# A nanobody against a Pelagicoccus DUF2383 protein

The target is a DUF2383 domain-containing protein from Pelagicoccus.

Target sequence: MKTTEINQTPVDICNQLLRGELSAVETYGKAIEKFAREPEATVFIQIRDLHERSVEQLRSQVELMSGVPSDSSGSWGMLVNAVQATANVMGKGSALEVLKRGEVYGMRDYEEALGKSDLDEASSKLIRDVLLPRCRENIVALDQLDDS

Starting nanobody, numbered sequentially along the chain: QVQLVESGGGLVQAGGSLRLSCAASGRTDDTFYMGWFRQAPGKEREFVAAILVMLELPYYADSVKGRFTISRDNAKNTVYLQMNSLKPEDTAVYYCAALLSDGTWSTKSGGWDYWGQGTQVTVSS

Backbone model:
Amino acid sequence: MKTTEINQTPVDICNQLLRGELSAVETYGKAIEKFAREPEATVFIQIRDLHERSVEQLRSQVELMSGVPSDSSGSWGMLVNAVQATANVMGKGSALEVLKRGEVYGMRDYEEALGKSDLDEASSKLIRDVLLPRCRENIVALDQLDDS
Amino acid sequence: QVQLVESGGGLVQAGGSLRLSCAASGRTDDTFYMGWFRQAPGKEREFVAAILVMLELPYYADSVKGRFTISRDNAKNTVYLQMNSLKPEDTAVYYCAALLSDGTWSTKSGGWDYWGQGTQVTVSS
């Protein structure tokens, strides 16, 4: 007999991804404040702008499916202060690793969503062609900061 | 409320290895960091290692870098400390600790919210 764990709707899937993107916007906001006078801040602003685009695209997709877009980061919100907290104790290099690992986990979440049979084709196309490649670009940009 | 139970302590010869476990139970979904501290007789409790739980990012005290590895099994709510190349100076009671998401990360023991009972590690010459 089936249970509720099989009944994740496309709206639920997209809203979970949206909560991750909302957290990313907030987290980069804190990173920009922490590193405001450092050259890395320019890259963080560019990445935050891309996450803001992802937020808007996921909101629009949820609305097209007649859902209500999430306006909070949910459990992902736990990470909003992680960059500052890590930088204060372990330094900037460790704080950059927090941002990179967050992008990797977001990428994994997109990959897992693409594997779900409940996800509609339009949402799958958005994730595959736009949102997932954007995560990969962000990881490359962060890796280039480590090389500087 | 979070309960932490350590296991895996014991007696080992210098150069040997031990793996400590810390099983977390109760309300664990707000846990920001989990970590290990140790206290040798007559000394203050000192930071050993921590892991940023959600991203599985490890951090180490300088005295253990390269010898100890902290890791987590999300399915079991369990954090591990693999201790290699053990020295007599590593002899201590090892405590697991947890910091909730509204706390301030610190290498000081006073900043952590929940503690286990400790497990003895003894490294003989």

Every structure and binding effect described here comes from computation rather than experiment.

## The loops facing target M78, T86 and V98

The first variant is S101W, at a CDR3 serine that rests against target M78. When it is introduced, predicted binding is weakened. The model finds no reliable placement for the binder, perhaps because tryptophan needs more room than serine leaves. The starting sequence remains the working design.

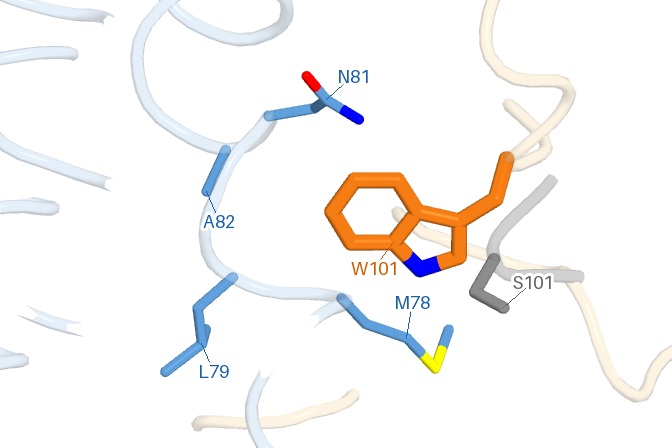
Binder S101W near target M78, L79 and A82, with the old side chain gray, the new one orange and target residues blue. Here and below, any dashes link polar atoms that lie close in one sampled model; the text counts only contacts that most of the models share.

In T31I + Y59L, binder T31 in CDR1 only grazes target M78, while Y59 in CDR2 lies against target T86, M90 and S94. This variant is predicted to bind worse and is set aside. Its position on the target is uncertain. Losing the broad tyrosine ring is a plausible cause, though T31I may contribute.

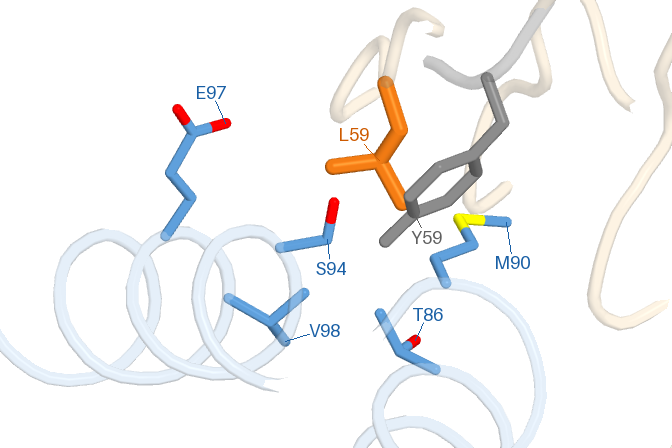
Binder Y59L beside target T86, M90 and S94.

Next is L57F + L99I. Binder L57 in CDR2 touches target E97, V98 and R101, and L99 in CDR3 makes no lasting contact. Swapped in, the pair boosts predicted binding, and both mutations enter the working design.

F57 keeps the same partners, and I99 still has none. The hydrogen bond to target T86 passes from binder Y33 to Y59, and binder L52 leaves target V98. A flat ring may better cover the valine and the hydrocarbon stems of the two charged residues, but an indirect effect of L99I cannot be excluded.

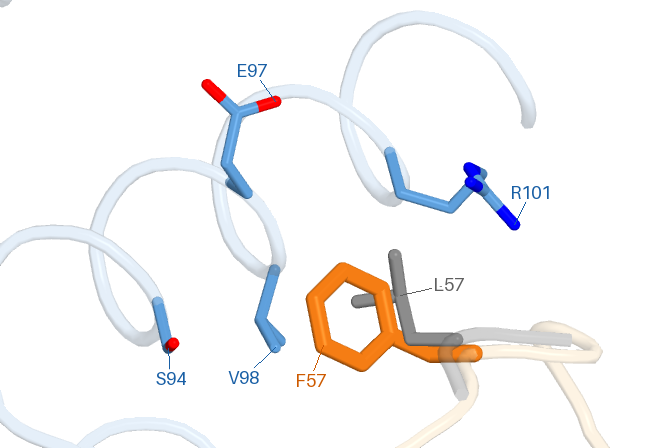
Binder L57F beside target E97, V98 and R101.

G103S changes a CDR3 glycine with no persistent target contact. Introduced into the binder, it gives a predicted affinity that is conserved. The serine has no steady partner either, suggesting the loop simply tolerates it. The working design keeps glycine.

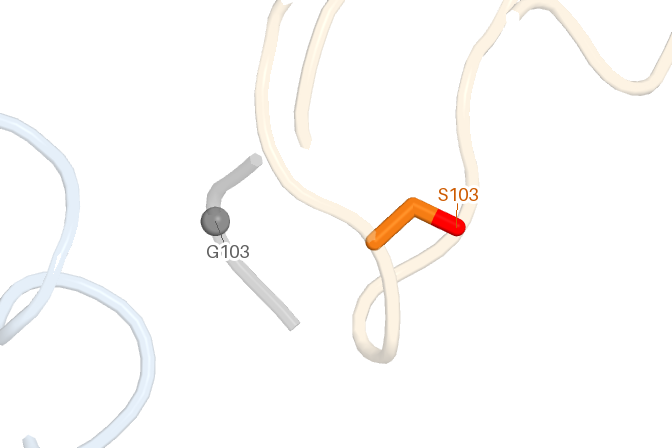
Binder G103S, with no target residue close enough to draw.

F57K replaces the ring lying over target E97, V98 and R101. With it, the binder is expected to bind far less avidly, so F57 stays. No dependable complex emerges. Lysine could in principle pair with E97, but it likely covers V98 poorly and brings a positive charge near R101.

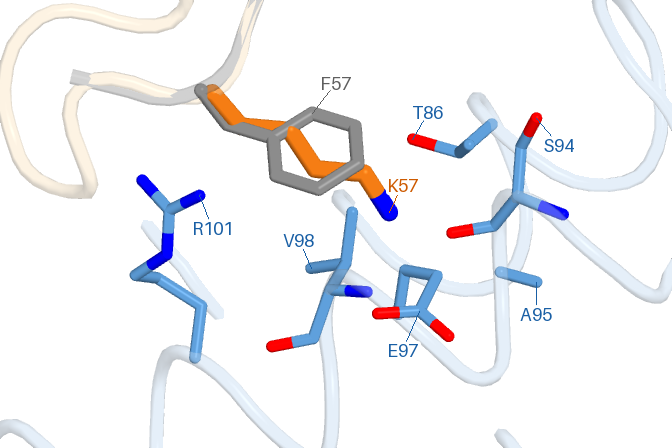
Binder F57K near target E97, V98 and R101.

## CDR1 and CDR2 along target M78 to M90

In Y33Q + L52K, binder Y33 now just brushes target A82, and L52 sits against target L79. When these mutations are introduced, predicted binding is greatly weakened, and both are dropped. The model cannot settle on a binding position. Burying lysine's charge against leucine would be costly, although losing Y33 could also disturb the loops.

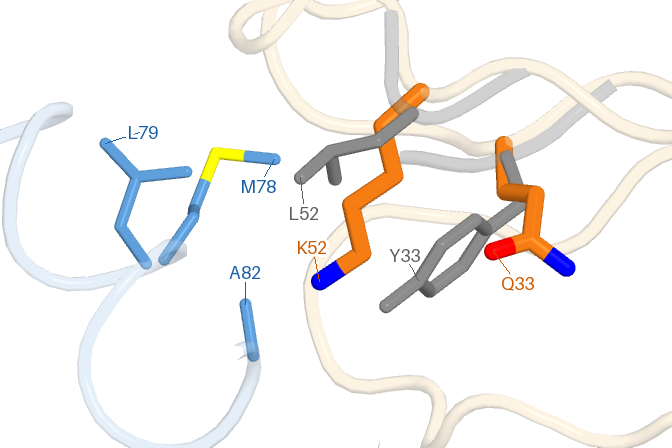
Binder Y33Q + L52K near target M78, L79 and A82.

D30A + Y59T combines a CDR1 residue lacking steady contacts with the tyrosine that hydrogen-bonds to target T86 and presses on T86 and M90. The variant is predicted to bind much worse and is not kept. It has no convincing placement. Threonine retains a hydroxyl but is probably too short to span the same gap; the share due to D30A is unknown.

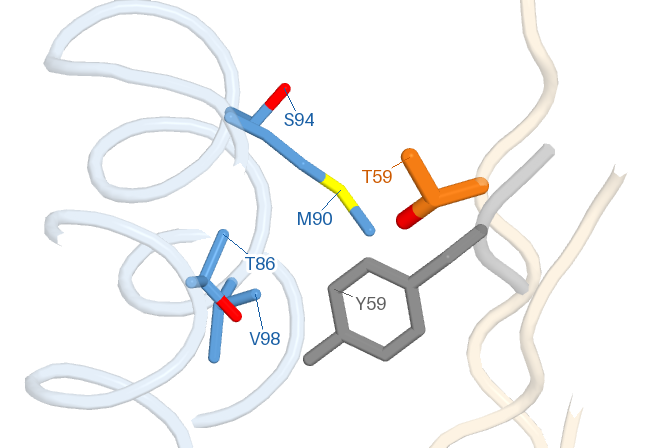
Binder Y59T near target T86 and M90.

Y59S changes only that tyrosine, the partner of target T86 and M90. Swapped into the working design, it severely impairs predicted binding, so Y59 stays. The bound arrangement is again uncertain, and here a single mutation is responsible. A hydroxyl alone seems insufficient: the ring probably supplies both reach and packing surface.

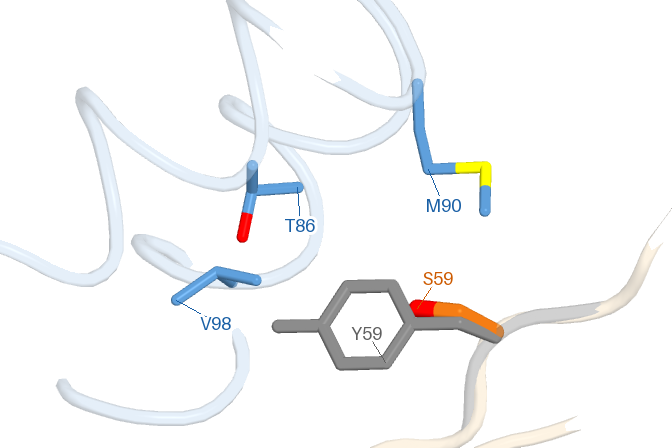
Binder Y59S near target T86, M90 and V98.

F32V + Y59T alters the same tyrosine along with binder F32, which leans on target M78 and L79. Introduced together, the mutations give a badly compromised predicted affinity and are discarded. No reliable complex is modelled. Since shortening Y59 could account for this alone, we learn little about position 32.

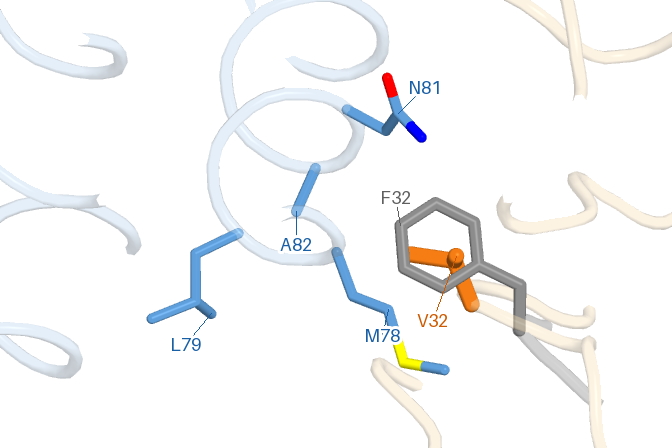
Binder F32V near target M78, L79 and A82.

## CDR3 near target V89 and CDR2 near target R101

W105F changes the CDR3 tryptophan resting on target V89 and M90. With it, the binder is expected to bind far more avidly, and F105 joins the working design. Phenylalanine touches the same residues, so the contacts alone do not explain the gain. Its smaller, wholly nonpolar ring may sit more comfortably on this hydrophobic patch.

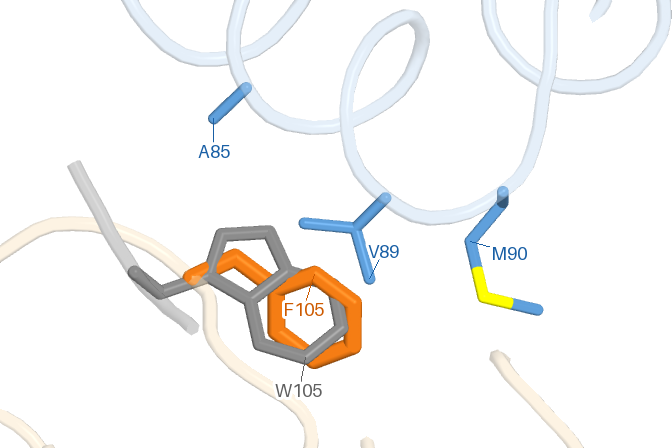
Binder W105F beside target A85, V89 and M90.

S106N alters the next residue, which has no lasting target contact. When it is introduced, predicted binding is sharply weakened, so serine stays. N106 has no steady partner either, but over in CDR2, binder L55 loses its backbone hydrogen bond to target Y105. A change in CDR3 shape might shift the whole binder, though the link is unclear.

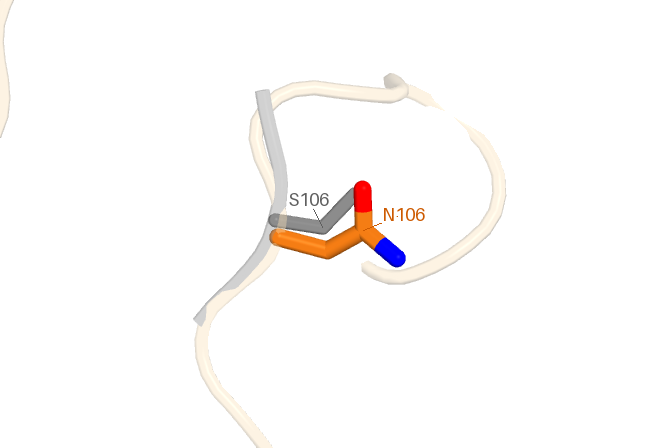
Binder S106N, with no target residue within drawing range.

F57W enlarges the ring against target E97, V98 and R101. This variant is computed to bind much worse and is not carried forward. The model gives it no trustworthy position. Leucine and phenylalanine both fit here, so the site seems to accept nonpolar side chains only up to a certain size.

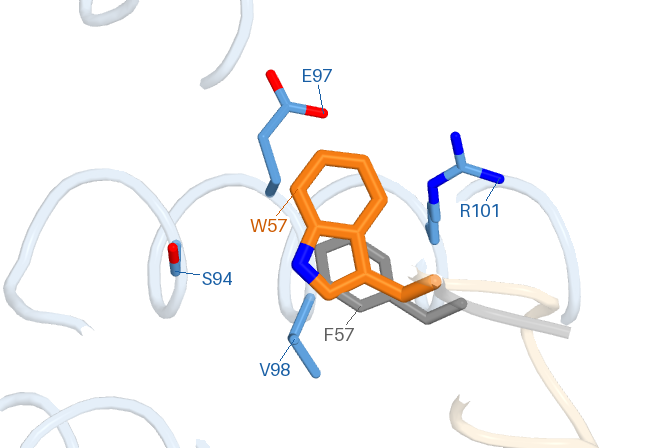
Binder F57W near target E97, V98 and R101.

L55P + F105L changes two contact residues. Binder L55 nestles against target L79, R101, G102 and Y105, with backbone hydrogen bonds to R101 and Y105; binder F105 covers target V89 and M90. Swapped in, the pair strongly impairs predicted binding and is dropped.

No clear binding mode remains. Proline constrains the backbone and lacks an amide hydrogen, so it could disrupt those bonds, while leucine at 105 offers less surface than a ring. Either could be responsible.

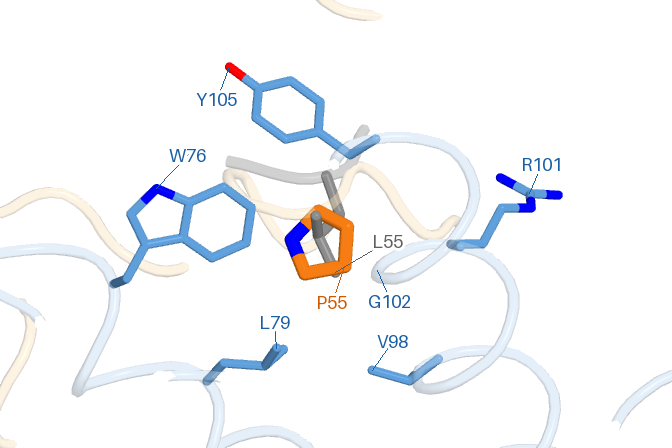
Binder L55P near target L79, R101, G102 and Y105.

## The flanks of the interface at target M78 and V98

In F32D + L100E, binder F32 touches target M78 and L79, whereas L100 in CDR3 has no steady contact. Introduced into the binder, the pair gives an improved predicted affinity, and both mutations join the working design.

D32 touches only M78, and E100 has no lasting partner. Binder L52 and L55 both leave target L79, with L52 gaining M78 and A82, and L55 gaining W76. Neither acid forms a salt bridge with the target, so the benefit may come from CDR2 settling differently. It cannot be assigned to either mutation alone.

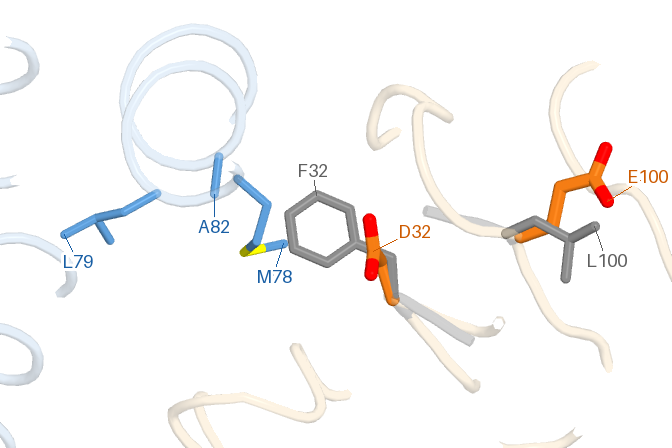
Binder F32D + L100E near target M78, L79 and A82.

D32L + F57L changes the aspartate on target M78 and the ring on target E97, V98 and R101. With these mutations, the binder is expected to bind much less avidly, and neither is kept.

Both leucines retain their predecessors' partners, but the surroundings drift toward the starting arrangement. Binder Y33 again hydrogen-bonds to target T86, and L52 trades target M78 for V98. Binder L55 returns from target W76 to L79 and loses its backbone bond to target Y105. These two positions may therefore influence how the loops sit, though their effects are not separated.

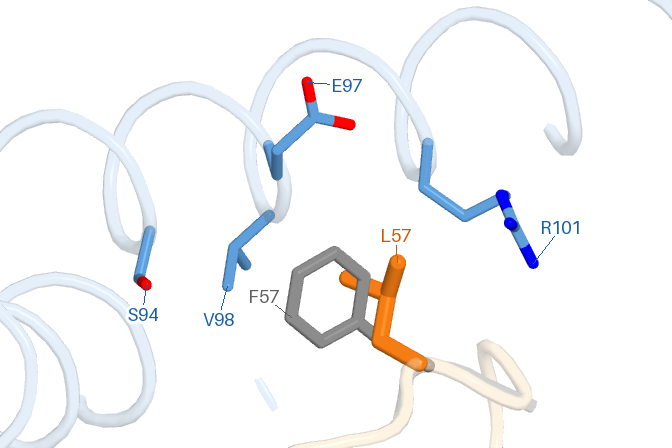
Binder F57L beside target E97, V98 and R101.

## What this target wants from a binder

The best design carries F32D + L57F + L99I + L100E + W105F. It is predicted to bind far better than the start, with a confidently modelled interface.

Final sequence: QVQLVESGGGLVQAGGSLRLSCAASGRTDDTDYMGWFRQAPGKEREFVAAILVMLEFPYYADSVKGRFTISRDNAKNTVYLQMNSLKPEDTAVYYCAAIESDGTFSTKSGGWDYWGQGTQVTVSS

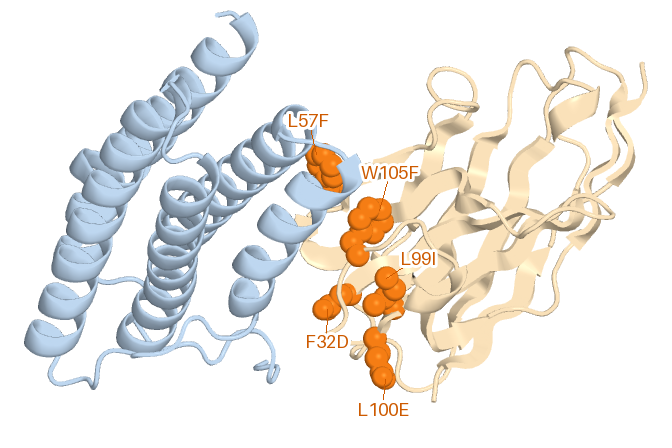
The final complex, with the target pale blue, the binder pale orange and side chains that differ from the start as orange spheres.

The predictions favor a largely nonpolar grip on the target's helices, carried mainly by CDR2. Binder L52, M54 and L55 together cover target W76, M78 and A82. Binder L55 and E56 add hydrogen bonds to target R101 and Y105, several through the backbone.

Three binder rings appear well matched to their sites. F57 covers target E97, V98 and R101, and Y59 provides packing and a hydrogen bond around target T86 and M90. F105 sits on target V89 and M90, with binder T107 also touching V89. Binder position 32 needs no ring, at least when aspartate there accompanies E100.

The predictions argue against tryptophan at binder positions 57, 101 and 105, lysine at 57, shortening Y59, and asparagine at 106 despite its lack of direct contact. Lysine at 52 and proline at 55 are also suspect, though each appears only alongside another mutation.